Researcher: How does the starting minibinder sit on its target, a death-on-curing family toxin of a type II toxin-antitoxin system from Bacillales?

Target: MSEIEYLTLEDIIEAHKKGYKEFGGGAPYHADFNCVARRAFDPQAGFGTHEEYPGLFLKAAVYFHRIITSHCFSDGNKRAAILSTDLFLVLNGYELSASEDELFDFALTVADHETRPPVEDVENWIRNHVKPLDFDELSDYL

Starting design: MKEYSPEEYERFVRRLLIRFFPDRSPEEIDEVVQEFLRAYDRSGGEMSLSAAYFLIAGFAESGDFDELAEVLR

Predicted starting complex, target first:
């Protein structure tokens, strides 16, 4: 069984900085580093060897859902979630295959309290919008 | 921290560059890949894939491919 590579607190902070332009992205350190640290750990929740969120794609869904809904940052939570989730998948051999517009529209759905899906529905969405990383550098004519 | 062989690191970085800069030629992509490999080597393998990801994604947002190459040098 391959080991899952998880995001660090620093990865999520960097995702926020890159997904939100610096003049509008307020300093995350005033927003609560404890909040961000919890988001980094959320997919590993459990007791002993028991996992509350088993499987790579459910863990990706937890990153996406919890970063959007926990409001660790004053602004830019959706873009931080998109970049964090994509990085997590990339580190584990996958990439999001949805367009930027599809990702942002789905993030808006998760962010809106009236349309927010449960994390299991986020997992299903991710599974339908992900593909394995293609290491053949010549197979894609961009 | 996960360690990558230089070959694994190159393949990850190349794939990311192609994804984030789809309008650039393979030759342009390869030049930047070589700059990432030099940076990886200078750091003794400590430049993480996460760091490379955010650098690539950050410059892709502004469309600054040439600036990305300069920062790596």
């Amino acid at each position: 069984m391959s080991e899952i590579e998880y995001l660090t607190l620093e990865d999520i902070i960097e995702a926020h900085k890159k997904g939100y332009k610096e003049f509008g992205g307020g300093a995350p350190y005033h927003a609560d580093f404890n909040c961000v640290a919890r988001r980094a750990f959320d997919p590993q929740a459990g007791f002993g060897t028991h996992e509350e969120y088993p499987g790579l794609f459910l863990k990706a869904a937890v990153y996406f859902h919890r970063i959007i809904t926990s409001h660790c940052f004053s602004d830019g939570n959706k873009r931080a979630a998109i970049l964090s989730t994509d990085l997590f998948l990339v580190l584990n051999g996958y990439e999001l295959s949805a367009s930027e517009d599809e990702l942002f529209d789905f993030a808006l759905t998760v962010a809106d309290h009236e349309t927010r899906p449960p994390v299991e529905d986020v997992e299903n969405w991710i599974r339908n919008h992900v593909k394995p990383l293609d290491f053949d550098e010549l197979s894609d004519y961009l | 921290m996960k360690e990558y062989s230089p070959e694994e690191y190159e393949r990850f970085v190349r794939r990311l560059l192609i994804r984030f800069f789809p309008d650039r030629s393979p030759e342009e992509i390869d030049e930047v890949v070589q700059e990432f490999l030099r940076a990886y080597d200078r750091s003794g393998g400590e430049m993480s894939l996460s760091a490379a990801y955010f650098l690539i994604a950050g410059f892709a947002e502004s469309g600054d491919f040439d600036e990305l190459a300069e920062v790596l040098r």

Modeller: Binder helix 3 lays Phe54 against the target's Asp11, Glu14, Ala15, Lys18 and Leu87, while its Ser50 and Tyr53 hydrogen-bond to target Asp11 and Asp86, respectively. Helix 1 covers target Val90, Leu133 and Phe135, and its Arg15 and Arg19 form salt bridges with target Glu95. All structures are predicted, and outcomes come from scoring their interfaces, not from measurement. Each variant is compared with the template, the best design so far.

Researcher: What about lysine in place of Arg14 and serine in place of Leu16, in helix 1?

Modeller: The variant is inferior by the score, with no reliable placement. Arg14 has no steady partner, but Leu16 rests on target Val90, so a small polar serine may give up useful hydrophobic contact.

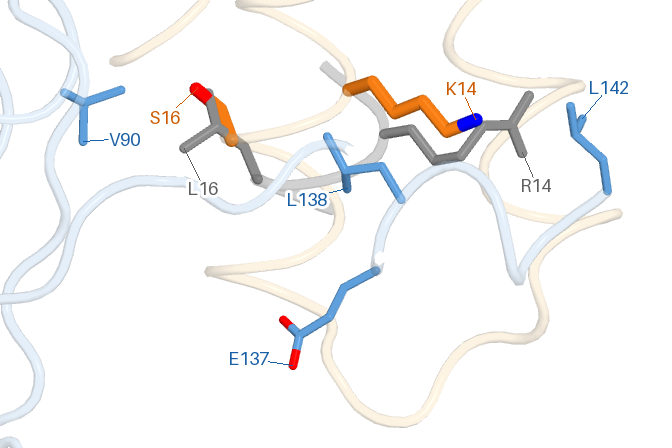
Lysine in place of Arg14 and serine in place of Leu16 near target Val90 and Leu138, with old side chains gray, new ones orange and target residues blue. Each close-up shows one of several predicted models, with close polar atoms joined by dashes; only those that persist from model to model count as bonds in the text.

Researcher: Methionine in place of Ile18, with tyrosine in place of Ser50?

Modeller: These are expected to hurt badly, and the binder's position becomes uncertain. Ser50 fits against target Asp11 and Leu87, where tyrosine may be too bulky, though its effect is not isolated.

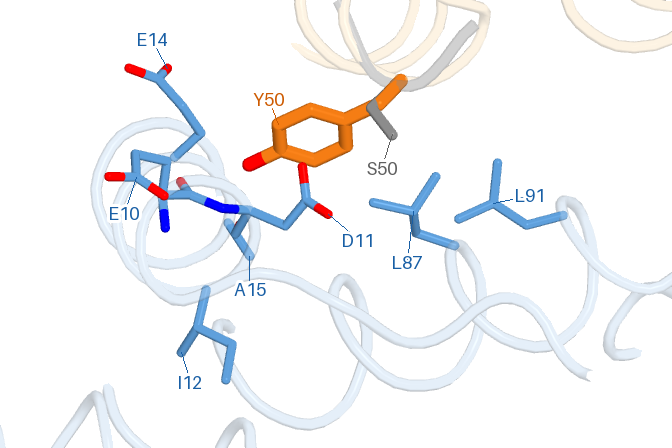
Tyrosine in place of Ser50, overlaid on the template's pose near target Asp11 and Leu87.

Researcher: Glutamate in place of Arg15, and arginine in place of Tyr53?

Modeller: Far inferior by the score, without a dependable pose. Glutamate would face target Glu95 with repulsion instead of a salt bridge, and arginine removes the ring lying on target Asp86 and Leu87. Either could be responsible.

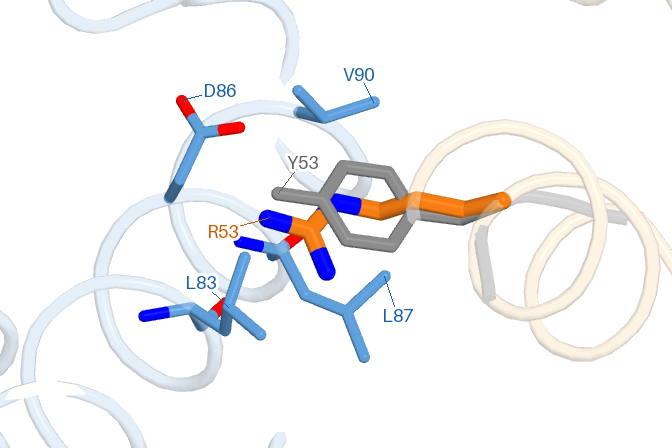
Arginine in place of Tyr53, overlaid on the template's pose near target Asp86 and Leu87.

Researcher: Asparagine in place of Arg14, and isoleucine in place of Tyr53?

Modeller: This pair is expected to hurt greatly. No clear docking emerges. Isoleucine is hydrophobic but cannot supply tyrosine's hydrogen bond to target Asp86, which may contribute.

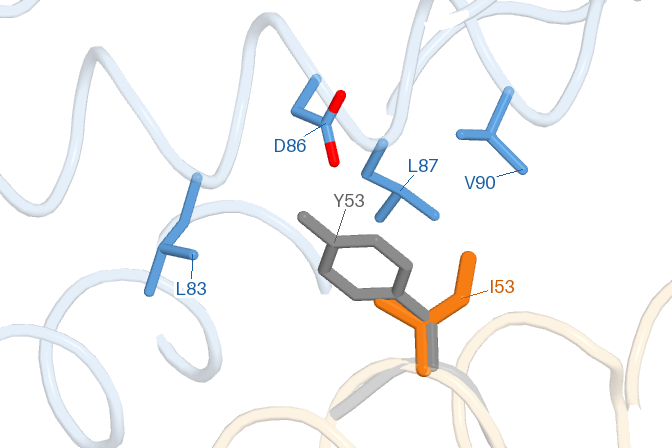
Isoleucine in place of Tyr53, overlaid on the template's pose near target Asp86 and Leu87.

Researcher: What of phenylalanine in place of Lys2, proline in place of Arg15, tyrosine in place of Leu49 and asparagine in place of Ser50?

Modeller: The combination is inferior by the score and cannot be placed reliably. The original residues touch target Glu5, Glu95, Leu91 and Asp11, respectively, and proline could also distort helix 1.

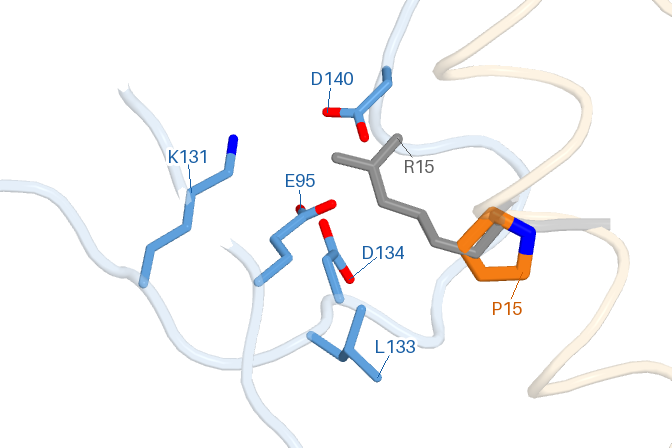
Proline in place of Arg15, overlaid on the template's pose near target Glu95 and Lys131.

Researcher: Histidine in place of Tyr4, in the opening loop?

Modeller: That is superior by the score and becomes the template. Both side chains hydrogen-bond to target Glu5, and binder Phe12 loses contact with target Phe135, so the contacts leave the gain unexplained.

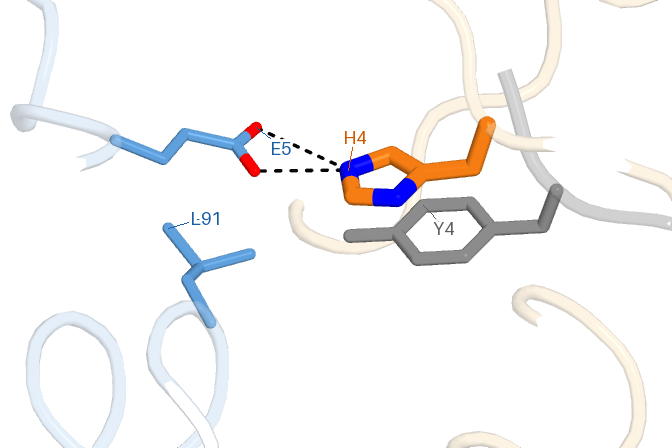
Histidine in place of Tyr4, near target Glu5 and Leu91.

Researcher: Glutamine in place of Leu49 and serine in place of Phe54, in helix 3?

Modeller: They are expected to help, and both carry forward. Gln49 only grazes target Leu91, where leucine packs. Ser54 gives up the ring's broad coverage but keeps target Glu14 and hydrogen-bonds to the backbone of target Ala15. That bond may offset the losses, which include binder His4's bond to target Glu5.

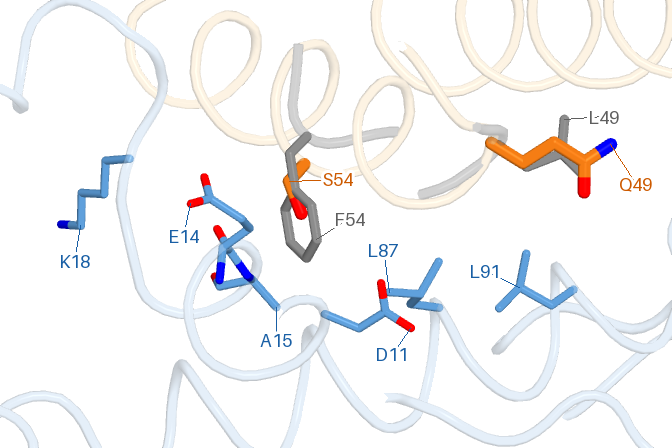
Serine in place of Phe54 and glutamine in place of Leu49, near target Glu14, Ala15 and Leu91.

Researcher: Histidine in place of Ser50?

Modeller: By the score, it is far inferior. Histidine keeps the hydrogen bond to target Asp11 and adds one to Glu5, but the binder shifts, parting its Arg14 from target Leu138 and its Arg15 from target Glu95. The local gain seems to come at helix 1's expense.

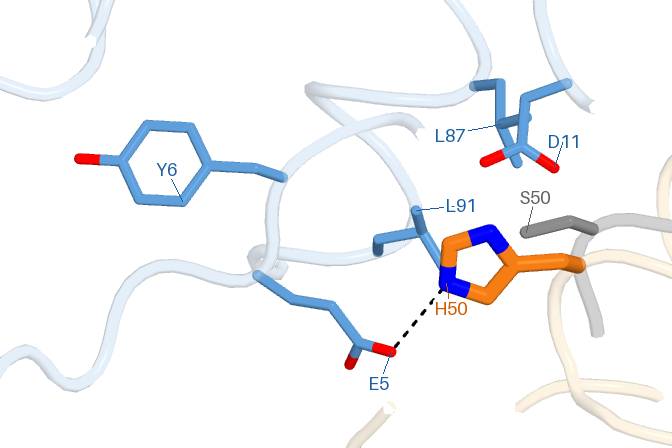
Histidine in place of Ser50, near target Glu5, Asp11 and Leu91.

Researcher: Lysine in place of Ile18, and valine in place of Leu55?

Modeller: They are expected to hurt severely, leaving the pose unresolved. Leu55 has no steady partner, whereas Ile18 lies against target Leu138 and Tyr141, a hydrophobic patch that probably suits a charge poorly.

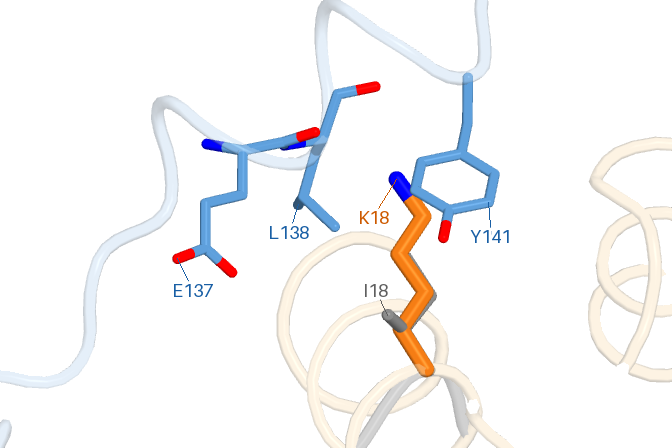
Lysine in place of Ile18, overlaid on the template's pose near target Leu138 and Tyr141.

Researcher: Alanine in place of Gln49, and leucine in place of Ala57?

Modeller: This variant is much inferior by the score, with no trustworthy placement. Gln49 and Ala57 only brush target Leu91 and Leu83, respectively. Leucine might crowd the interface, but such light contacts settle little.

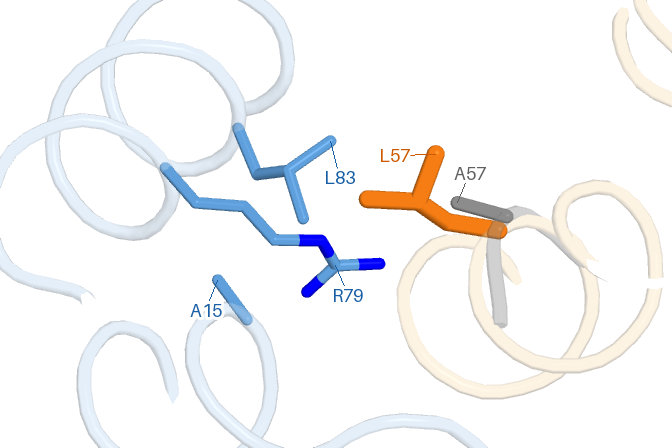
Leucine in place of Ala57, overlaid on the template's pose near target Ala15 and Leu83.

Researcher: Phenylalanine in place of Ser54, with glutamate in place of Asp66?

Modeller: The score is about level, so the template stays. Phe54 regains its broad packing, while Glu66 in helix 4 makes no steady contact. Binder Arg11, Arg14 and Arg15 each lose a contact, perhaps cancelling the gain.

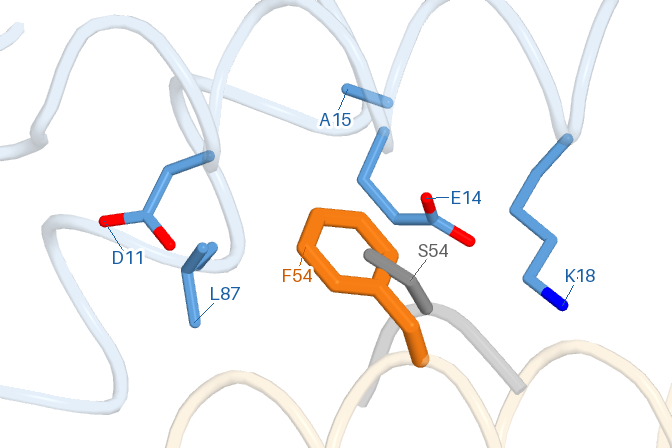
Phenylalanine in place of Ser54, near target Glu14, Lys18 and Leu87.

Researcher: Leucine in place of Tyr53, and histidine in place of Leu55?

Modeller: Together they are expected to hurt substantially, and the docking is uncertain. Leu55 has no steady target contact to lose, so suspicion falls again on removing the ring and hydroxyl that meet target Asp86.

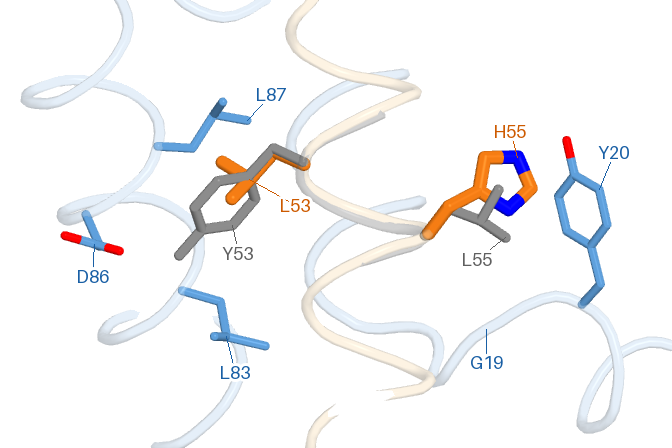
Leucine in place of Tyr53 and histidine in place of Leu55, overlaid on the template's pose near target Tyr20 and Asp86.

Researcher: How about tyrosine in place of Arg14, leucine in place of Gln49, histidine in place of Tyr53 and tryptophan in place of Asp64?

Modeller: Far inferior by the score. The binder sits differently, with His53 on target Leu133 instead of Asp86 and Leu87, and the other new residues find no steady partners. Histidine may be too short to reproduce tyrosine's bond.

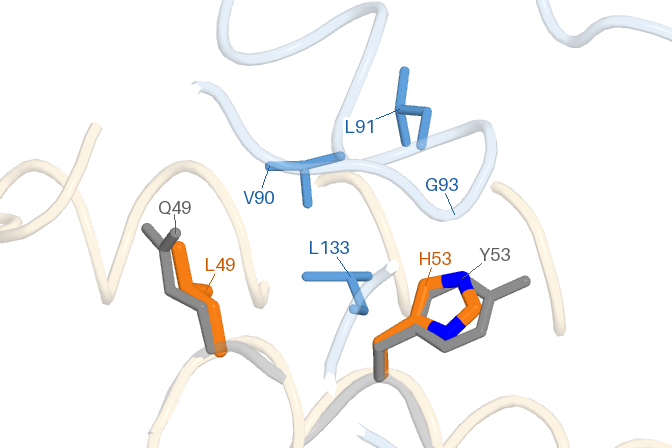
Histidine in place of Tyr53 and leucine in place of Gln49 near target Val90 and Leu133, with the template overlaid on the variant's pose.

Researcher: Lysine in place of Arg14, isoleucine in place of Arg19, glutamine in place of Met47 and phenylalanine in place of Leu55?

Modeller: These are expected to hurt heavily, and no convincing pose appears. Isoleucine cannot make Arg19's salt bridges to target Asp86 and Glu95, a plausible cause, though the other replacements may contribute.

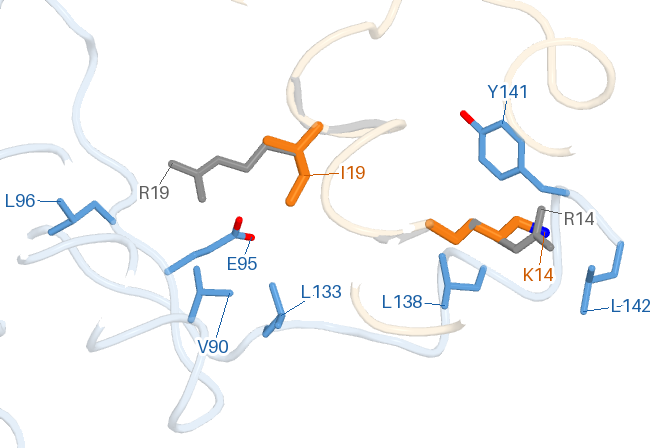
Isoleucine in place of Arg19 and lysine in place of Arg14, overlaid on the template's pose near target Glu95 and Leu138.

Researcher: Along helix 3, histidine in place of Ser50, phenylalanine in place of Ser54, methionine in place of Glu61 and aspartate in place of Ser62?

Modeller: The set is superior by the score, and all four enter the template. His50 hydrogen-bonds to target Glu5 and Asp11, and Phe54 packs broadly again. Met61 trades a salt bridge with target Arg79 for packing against target Glu22 and Leu83, while Asp62 sits near that glutamate's like charge. Since His50 alone is expected to hurt, and Phe54 with Glu66 changes little, the benefit may depend on context or on Met61 and Asp62.

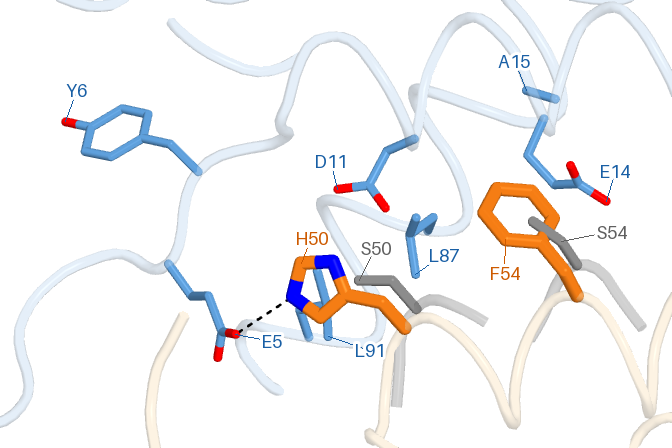
Phenylalanine in place of Ser54 and histidine in place of Ser50, near target Glu5, Asp11 and Leu87.

Researcher: Aspartate in place of Ser25, in a loop?

Modeller: Essentially unchanged by the score, so it is not kept. Serine only skims target Tyr141 and aspartate has no steady partner, suggesting little is at stake.

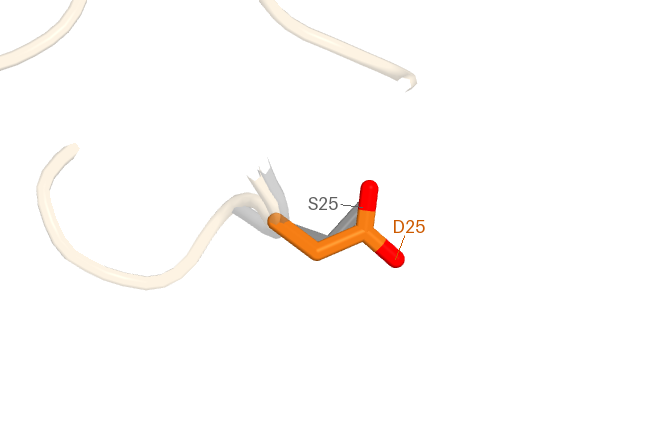
Aspartate in place of Ser25, with no target residue close enough to draw.

Researcher: Aspartate in place of Glu10, methionine in place of Phe12, leucine in place of Ile29 and methionine in place of Phe54?

Modeller: That is expected to hurt a great deal. Leu29 packs against target Tyr141, but Met12 loses target Leu91, and Met54 loses target Asp11 and Leu87. Flexible chains may cover these surfaces less well than rings.

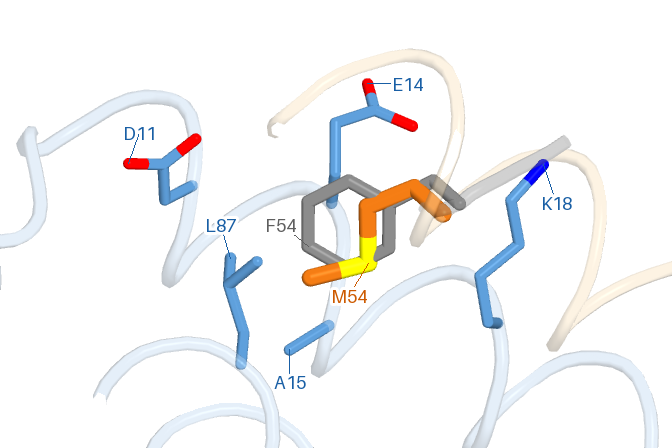
Methionine in place of Phe54, near target Glu14, Ala15 and Lys18.

Researcher: Tryptophan in place of Phe12, and methionine in place of Leu16?

Modeller: The pair is expected to help and joins the template. Trp12 loses target Leu91 but stays on Val90 and hydrogen-bonds to its backbone, which phenylalanine's ring cannot do. Met16 spans target Val90 and Leu133. Hydrogen bonds also appear from binder Lys2's backbone to target Glu5 and from binder Arg15 to target Asp134's backbone. Either replacement could drive the gain.

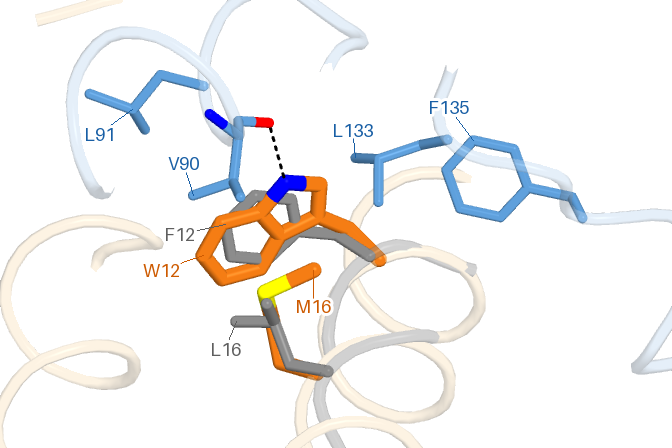
Tryptophan in place of Phe12 and methionine in place of Leu16, near target Val90 and Leu133.

Researcher: Aspartate in place of His4?

Modeller: It is inferior by the score, so histidine stays. The light touch on target Glu5 disappears, as does binder Lys2's backbone bond to it. Repulsion between the two acids may displace the loop.

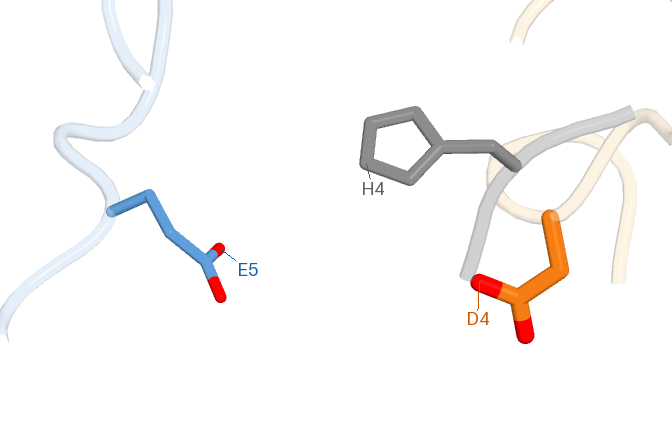
Aspartate in place of His4, near target Glu5.

Researcher: Which design is best overall?

Modeller: The one carrying His4, Trp12, Met16, Gln49, His50, Met61 and Asp62, with Phe54 restored. It is far superior to the start by the score, and its interface is confidently predicted.

Final design: MKEHSPEEYERWVRRMLIRFFPDRSPEEIDEVVQEFLRAYDRSGGEMSQHAAYFLIAGFAMDGDFDELAEVLR

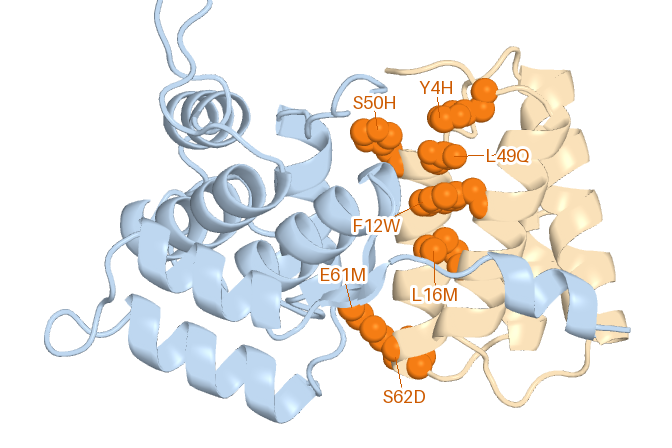
The final complex, with the target pale blue, the binder pale orange and side chains that differ from the start as orange spheres.

Researcher: What does this target want from a binder?

Modeller: The predictions favor two helices combining hydrophobic packing with partners for the target's acids. On helix 1, that means Trp12 and Met16 over target Val90, hydrophobic Ile18 at target Tyr141, and positive Arg15 and Arg19 at target Glu95. On helix 3, they favor Tyr53 bonded to target Asp86, with His50, Phe54, Met61 and Asp62 as a set; Asp62 pairs with target Lys21 in the final model. Serine also serves at binder position 54, alongside Gln49 and Ser50.

They disfavor every variant replacing binder Tyr53, Ile18, Arg15 or Arg19, though none isolates those changes. They also argue against aspartate at binder position 4, and against histidine at 50 by itself, where an added hydrogen bond comes with lost contacts on the other helix.